The starting design was a 120-residue nanobody set against the helices of an anti-sigma-28 factor FlgM C-terminal domain-containing protein from Pseudomonadota. All structures and binding outcomes here were computed by a prediction model, not measured.

Target: MAQQMGSGEIADLVHQMEQSEDDPRRCYALVKQRISEFRQSGYAIPDDLVRMERALMVECMQASQGR

Starting nanobody: QVQLQESGGGLVQPGGSLRLSCAASGSISSFYIMGWYRQDPGKGRELVALIFRDGTAIYAGSVKGRFTISRDNAKNTVYLEMSSLKPEDTAVYYCNARRVIGAGGGESFWGQGTQVTVSS

In silico complex, binder last:
């Protein structure tokens, strides 16, 4: 009966990322915000979300170097 | 300008395997995300798998453990290896790629799709 917290969260987040003009910095911000929401709620942060954050952080570092 | 061409679709029995390929007309190293989506007739596209430039792979729950996404920068190709296929996996599979275009912007490209049919 209980709906799993985070059910569909990755799909919803990916949809929001698609609407962010494909900018890795905006995508990174969305992922960080979602992680913060899990922390504030006391729920465990999904591993996929942590992995996405790390991958996008690397992309943001490369973009700030002019690439 | 970048063209994505999917291949490898076909008819397969339940429990079977297929390997989809997405060949890019240019370097895929410029894409920070590539992925596979699928669409049933009359429904919206749904995420299947994403792969980031660093190789991080993210999967939809319905395909975890059965599908593997990978990329080969030397061949400018992304793959989706599908195993333990079910009738529910029947769909047109689309390749997608996203890259940065200067300060604060990006663009994405879609292939034309390849049909996967899982039928007993």
């Amino acid at each position: 009966m209980a709906q799993q917290m985070g059910s569909g969260e990755i799909a919803d987040l990916v949809h929001q990322m698609e609407q962010s003009e494909d900018d890795p910095r905006r995508c990174y911000a969305l992922v960080k915000q979602r992680i913060s929401e899990f922390r504030q709620s006391g729920y465990a942060i999904p591993d996929d979300l942590v992995r996405m954050e790390r991958a996008l952080m690397v992309e943001c570092m490369q973009a700030s170097q002019g690439r | 300008q970048v063209q994505l061409q999917e291949s490898g679709g076909g008819l397969v029995q339940p429990g079977g395997s297929l390997r989809l390929s997405c060949a890019a007309s240019g370097s895929i190293s410029s894409f920070y995300i590539m992925g596979w989506y699928r669409q049933d007739p009359g429904k919206g596209r749904e995420l299947v798998a994403l792969i980031f430039r660093d190789g991080t792979a993210i999967y939809a729950g319905s395909v975890k453990g059965r599908f593997t996404i990978s990329r080969d920068n030397a061949k400018n190709t992304v793959y989706l290896e599908m195993s333990s296929l079910k009738p529910e996996d029947t769909a047109v599979y689309y390749c997608n790629a996203r890259r940065v275009i200067g300060a604060g912007g990006g663009e994405s490209f879609w292939g034309q799709g390849t049909q996967v049919t899982v039928s007993s």

Numbering runs sequentially along each chain, with no antibody scheme. In the binder's CDR2, Phe52 lay against target Met52, Ala55 and Leu56, and Ile58 against target Asp48 and Met52. Salt bridges flanked this patch, from binder Arg53 to target Glu59 and from framework Lys64 to target Asp48. Tyr32 of CDR1 and Arg98 of CDR3 both held the target's loop residue Asp22, while framework Tyr37 hydrogen-bonded to target Glu18.

Round 1 evaluated Phe52Met/Ile58Asn, which was predicted to hurt binding badly compared with the parent, the best design so far. The model could not place the variant reliably. A flexible chain replaced the ring on the target's Met52, Ala55 and Leu56, and an amide replaced the isoleucine nearby, so either mutation may have weakened hydrophobic packing.

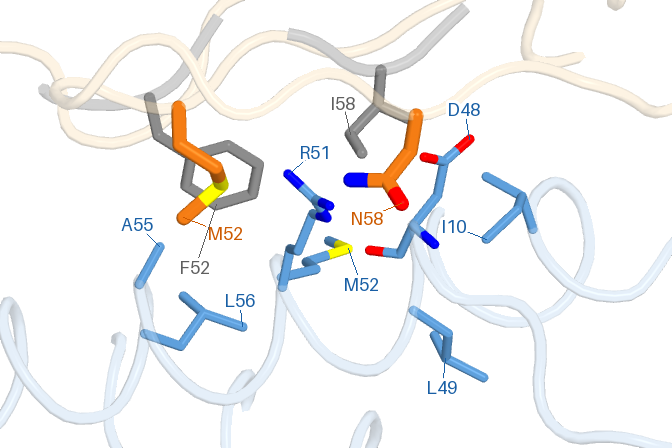
Binder Phe52Met/Ile58Asn near target Asp48, Met52, Ala55 and Leu56, with old side chains gray, new ones orange and target residues blue. Only one of the repeated predictions is pictured each time, with dashes for its possible hydrogen bonds; the text goes by what most predictions agree on, which may be fewer bonds.

When it came to Arg53Ile/Gly104Trp in round 2, predicted binding got much worse, with no trustworthy pose. Isoleucine could not reproduce the salt bridge to target Glu59, and tryptophan added bulk where glycine had only grazed target Asp23 and Arg25.

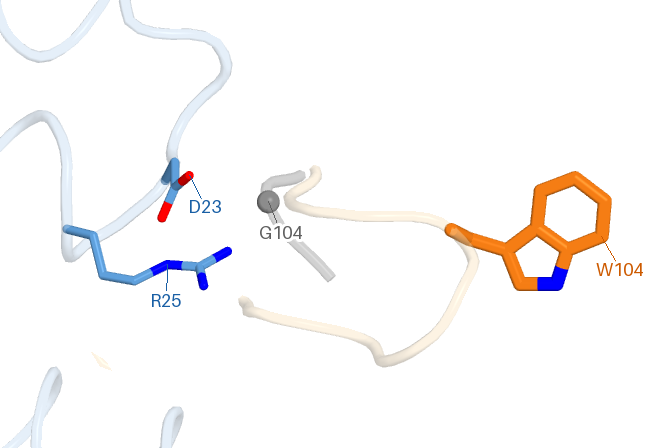
Gly104Trp laid onto the parent's pose, near target Asp23 and Arg25.

Per the model, Arg53Ile/Gly104Pro moved binding far downward in round 3, again without a settled pose. The shared loss of the bridge to target Glu59 made Arg53Ile a natural suspect, although proline could also have distorted CDR3.

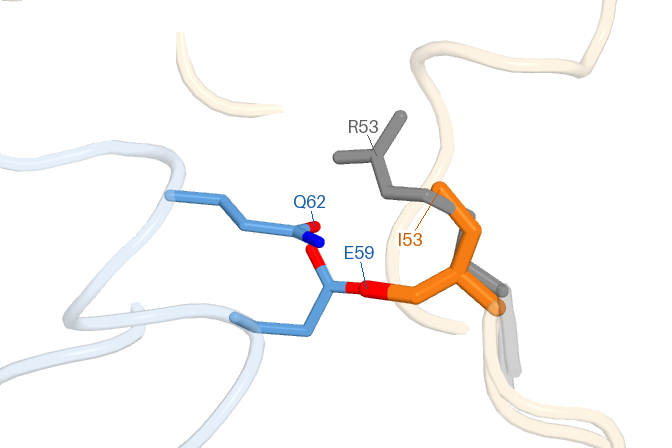
Arg53Ile beside target Glu59 and Gln62.

Round 4's entry was Ile58Val/Arg98Gly, and the predicted verdict was a severely impaired binder. Its placement was uncertain, but glycine removed the side chain that had touched target Asp22 and paired with its charge. Valine also offered less surface to target Asp48 and Met52.

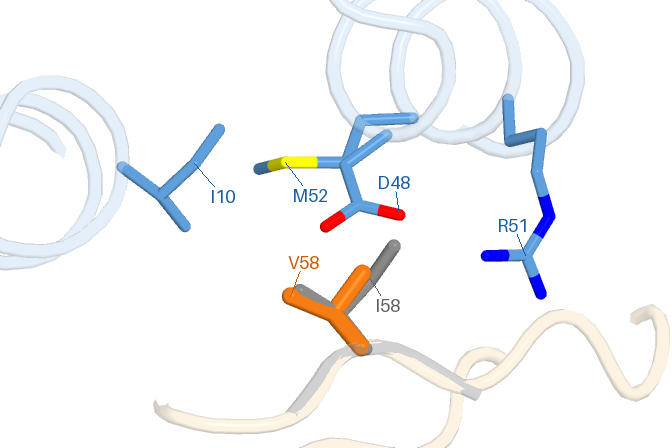
Ile58Val laid onto the parent's pose, among target Ile10, Asp48, Arg51 and Met52.

Round 5 tested Thr56Glu/Ala103Tyr, which hurt predicted binding. Binder Thr56 had rested on target Arg51, while Ala103 had only brushed target Arg25. A glutamate near an arginine might seem attractive, but no dependable pose emerged, and the old contacts did not explain the decline.

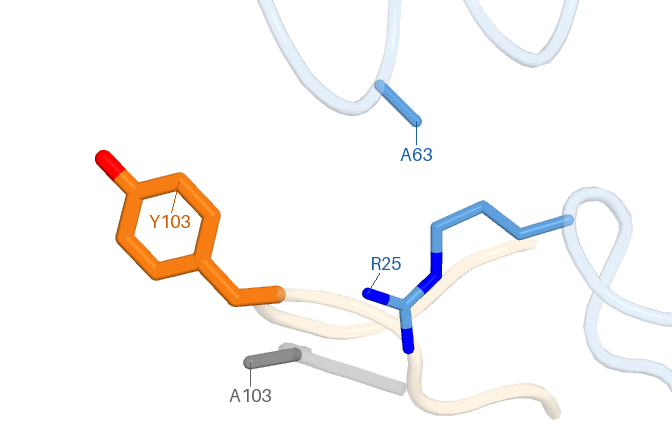
Ala103Tyr near target Arg25 and Ala63.

With Tyr32Asn/Arg53Asn in round 6, modelled binding got far worse and the pose was unresolved. The tyrosine had hydrogen-bonded to the target's Asp22 backbone and lain against its Pro24, Leu56 and Glu59. Two short, neutral side chains probably could not replace that broad contact and the arginine's salt bridge.

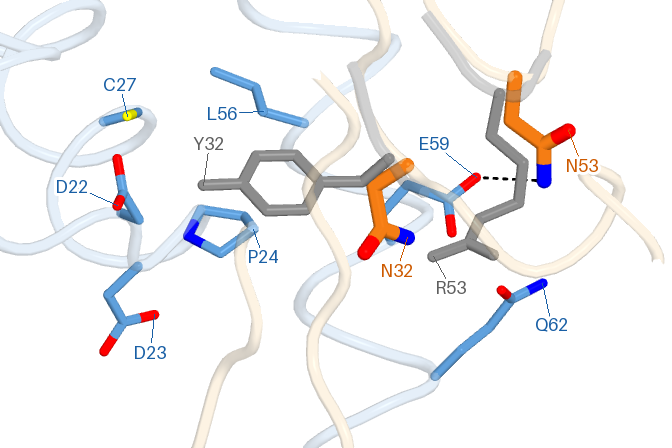
Tyr32Asn/Arg53Asn with target Asp22, Pro24, Leu56 and Glu59.

In round 7, computed binding dropped steeply after Ile58Leu/Arg98Ile, and no clear docking position remained. Leucine kept the hydrophobic character beside target Met52, though with a different shape. Isoleucine at binder position 98 took away the positive partner of target Asp22, plausibly the larger insult.

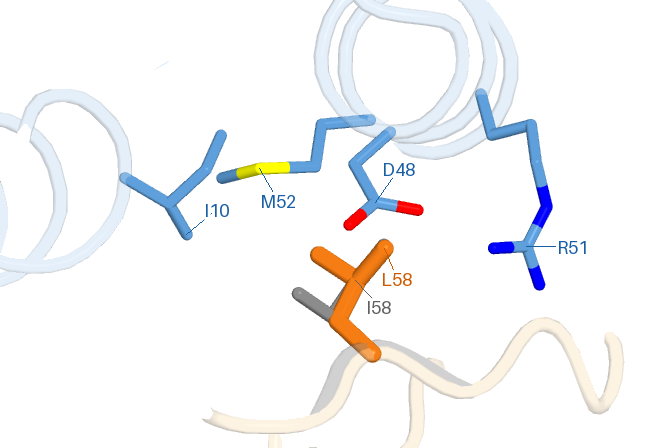
Ile58Leu laid onto the parent's pose, among target Ile10, Asp48, Arg51 and Met52.

For round 8's Arg98Asn/Gly104Arg, the model's verdict was a much poorer binder, one it could not position with confidence. Asparagine could not form the salt bridge to target Asp22, and an arginine elsewhere in CDR3 did not rescue the design. The location of the charge apparently mattered.

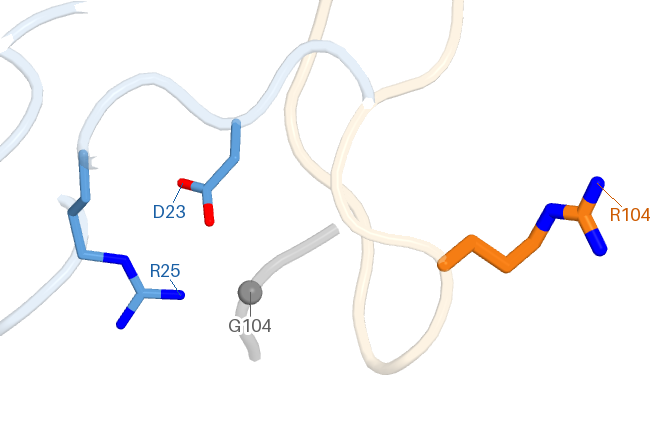
Gly104Arg laid onto the parent's pose, near target Asp23 and Arg25.

Round 9 evaluated Phe52Ile/Gly105Gln, which hurt predicted binding greatly and left the pose in doubt. Isoleucine was still hydrophobic but may have covered target Met52, Ala55 and Leu56 less well than a flat ring. The glycine had hardly met target Asp23 and Arg25, though its flexibility could have been useful.

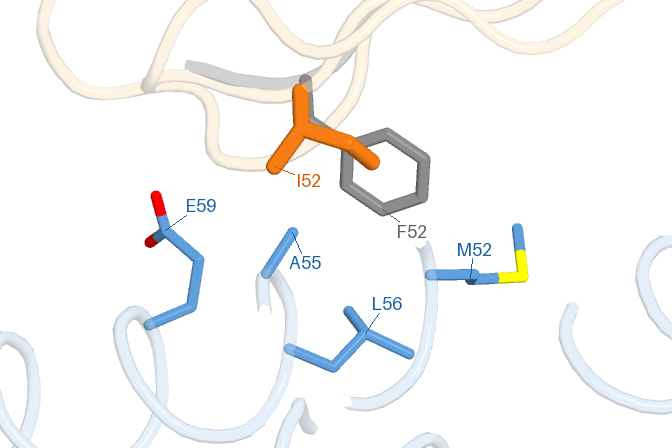
Phe52Ile against target Met52, Ala55, Leu56 and Glu59.

When it came to Asp54Asn/Arg98Lys/Gly104Lys in round 10, predicted binding got better, and this variant became the parent. Lys98 kept both the packing and the salt bridge with target Asp22. Like the residues they replaced, Asn54 only skimmed target Ala55, and Lys104 target Asp23 and Arg25. These contacts did not explain the gain. Removing an acid and adding a base may have suited the acidic target surface, but no single mutation could be credited.

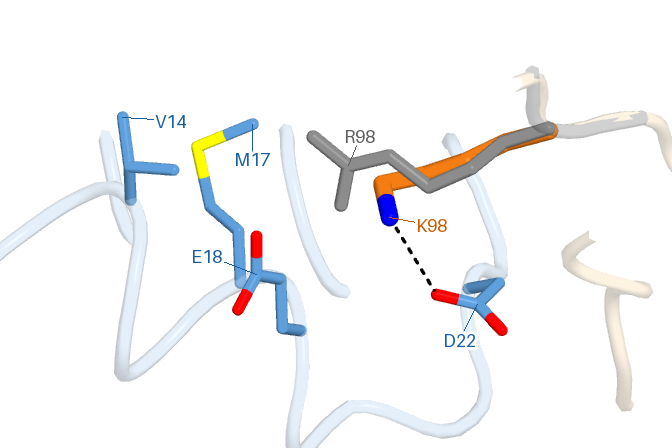
Arg98Lys with target Val14, Met17, Glu18 and Asp22.

Per the model, Tyr32Asn/Leu50Phe sent binding far below the new parent in round 11. Asn32 still touched target Pro24 and Glu59 and hydrogen-bonded to the latter, but it lost target Leu56 and the bond to the Asp22 backbone. Binder Lys98 also stopped packing against that aspartate. Phe50 settled on target Val14 and Met52, where leucine had by then only grazed Val14, and binder Arg53 gained a hydrogen bond to target Gln62. The additions seemingly could not offset a looser hold on the target loop.

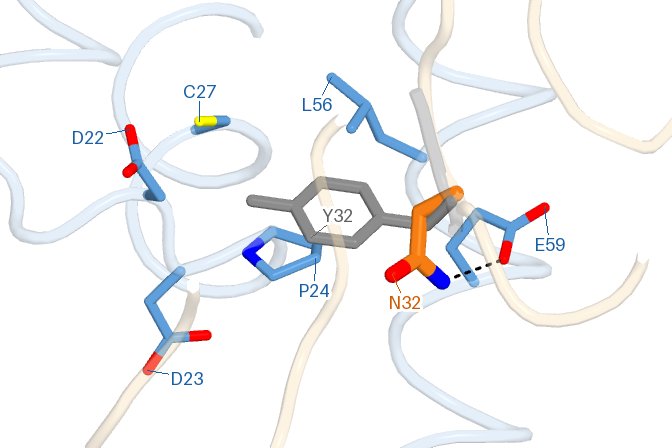
Tyr32Asn with target Asp22, Pro24, Leu56 and Glu59.

Round 12's entry, Phe52Arg/Ile58Met, was predicted to be a greatly impaired binder and had no reliable pose. Arginine brought a charge to the target's nonpolar Met52, Ala55 and Leu56, where burying it would likely be costly. Methionine also replaced a compact, branched side chain with a floppier one.

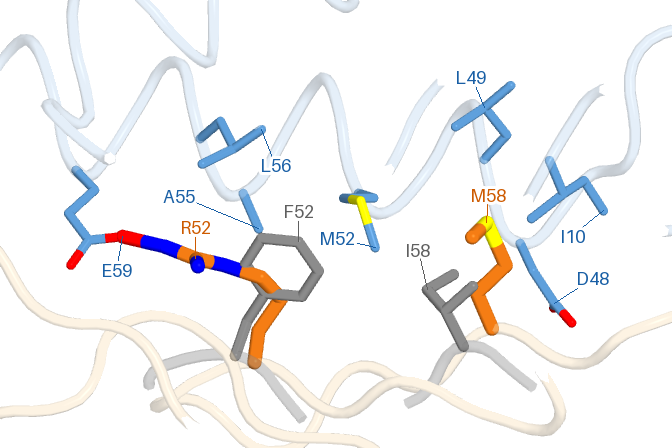
Phe52Arg/Ile58Met near target Ile10, Asp48, Met52, Ala55 and Leu56.

Round 13 tested Phe52Tyr/Gly106Ala, which helped predicted binding, and both mutations were carried forward. Tyr52 kept a ring on target Ala55 and Leu56, though it gave up target Met52. Where glycine had made only glancing contact, Ala106 rested on target Asp22 and formed a backbone-to-backbone hydrogen bond with target Glu21, perhaps because alanine steadied the loop. Binder Gly61 gained a similar bond with target Ser7, and Leu50 closed in on target Val14. Meanwhile, binder Tyr32 and Tyr37 lost packing against target Leu56 and Val14, respectively. Either mutation could have driven the improvement.

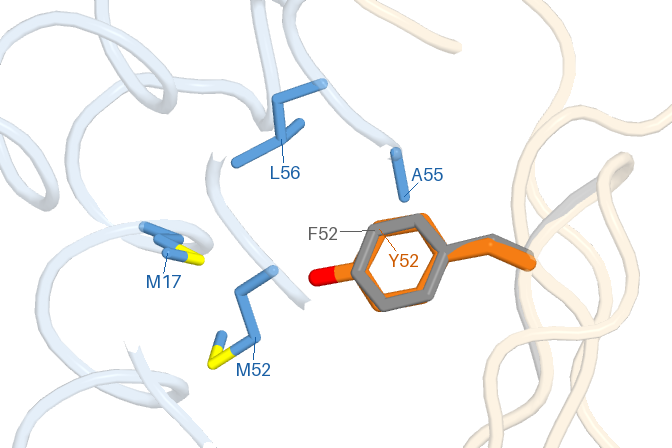
Phe52Tyr with target Met17, Met52, Ala55 and Leu56.

With Tyr59Pro/Ala103Gly in round 14, modelled binding got better, and the pair joined the parent. Pro59 brushed target Ile10, as tyrosine had, and also target Asp48, while binder position 103 made no lasting contact before or after. Binder Ile58 gained packing against target Arg51, and Tyr32 lost packing against target Asp22 but kept its hydrogen bond. The benefit may have been indirect, through backbone shape.

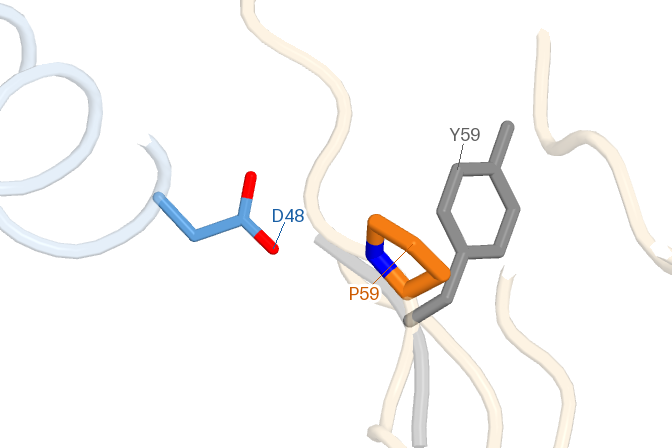
Tyr59Pro beside target Asp48.

In round 15, computed binding moved sharply downward after Tyr32Trp/Arg53Gln, with no convincing pose. Tryptophan was aromatic but larger, and it lacked the hydroxyl that had presumably bonded to the target's Asp22 backbone. Glutamine was polar but had no charge to pair with target Glu59.

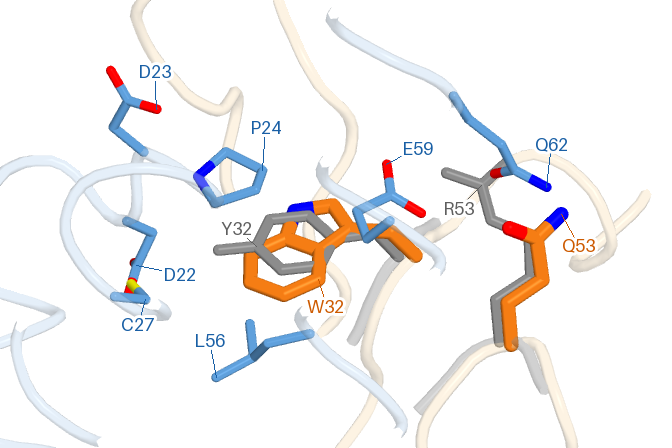
Tyr32Trp/Arg53Gln with target Asp22, Pro24, Leu56 and Glu59.

For Tyr32Arg/Arg53Leu in round 16, the predicted verdict was a far weaker binder. Arg32 took over the salt bridge to target Glu59, while Leu53 found no stable contact. The tyrosine's hold on target Asp22 and Pro24 disappeared, as did the Lys98 bridge and Ala106 packing to that aspartate, and binder Asn54 came off target Ala55. Satisfying Glu59 was apparently not enough once the grip on the loop weakened.

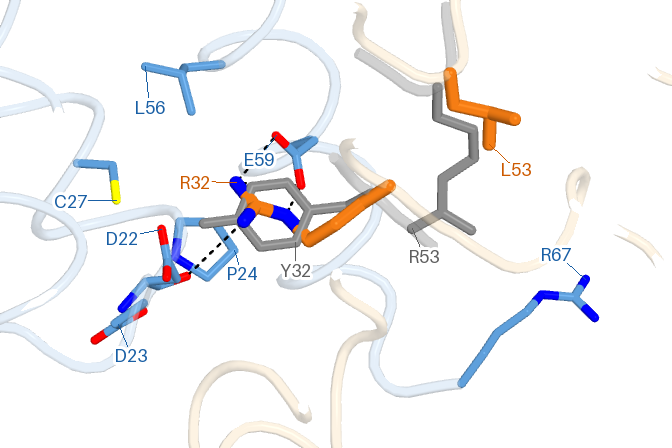
Tyr32Arg/Arg53Leu with target Asp22, Pro24, Glu59 and Arg67.

Round 17 evaluated Ile58Pro/Ala106Arg, which was predicted to hurt binding badly, and the pose shifted. Isoleucine had spanned target Ile10, Asp48, Arg51 and Met52, whereas proline met target Val14 and Met52. Arg106 formed a salt bridge with target Glu21 and leaned on target Asp23, replacing alanine's backbone bond and packing. Binder Leu47, Pro59 and Val100 picked up target Glu18, Ile10 and Ala63, respectively. However, binder Ala57 lost its backbone hydrogen bond to target Arg51, and Lys64 and Lys98 lost their bridges to target Asp48 and Glu18. Those polar links were probably worth more than the new contacts.

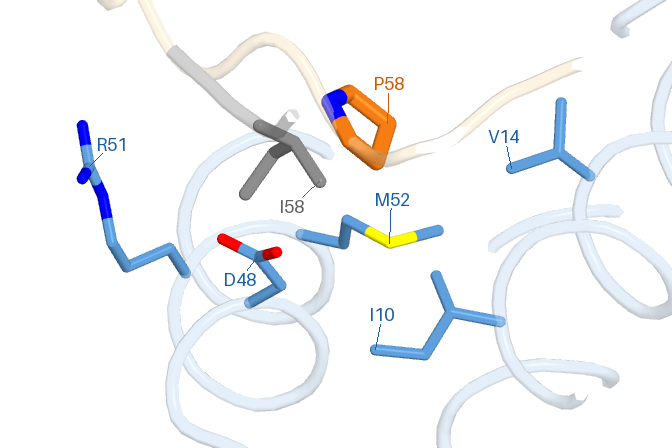
Ile58Pro among target Ile10, Val14, Asp48, Arg51 and Met52.

The best design overall came from round 14 and carried Phe52Tyr/Asp54Asn/Tyr59Pro/Arg98Lys/Ala103Gly/Gly104Lys/Gly106Ala. It was predicted to bind far better than the start, with moderate confidence in its interface.

Final nanobody: QVQLQESGGGLVQPGGSLRLSCAASGSISSFYIMGWYRQDPGKGRELVALIYRNGTAIPAGSVKGRFTISRDNAKNTVYLEMSSLKPEDTAVYYCNAKRVIGGKGAESFWGQGTQVTVSS

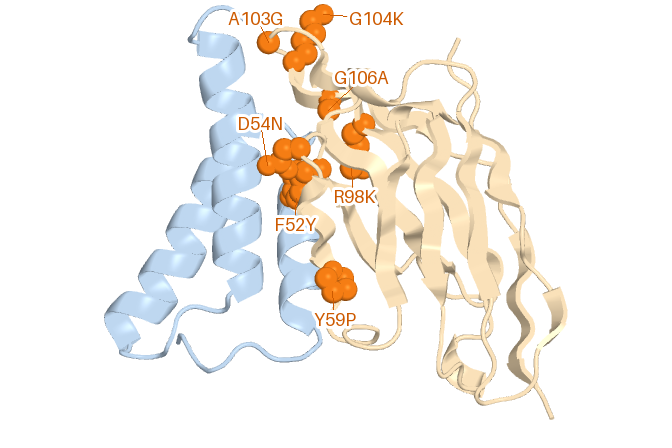
The final complex, with the target pale blue, the binder pale orange and side chains that differ from the start as orange spheres.

The predictions favored a binder that held both the target's acidic loop around Asp22 and its helical face from Asp48 to Glu59. At the loop, that meant tyrosine at binder position 32, a positive side chain at 98 and a backbone hydrogen bond from a small residue at 106. The final Lys98 bridged both target Glu18 and Asp22. Along the helix, they favored an aromatic ring at binder position 52, arginine at 53 for target Glu59, and isoleucine at 58, supported by the Ala57 backbone and Lys64.

They disfavored variants that removed the charge at binder position 53 or 98, lost the ring at 52, or replaced Tyr32 or Ile58, even when new contacts appeared elsewhere. Because mutations always came in groups, these preferences remained inferences. The predicted gains came from keeping the chemistry of the main contacts while adjusting the residues around them.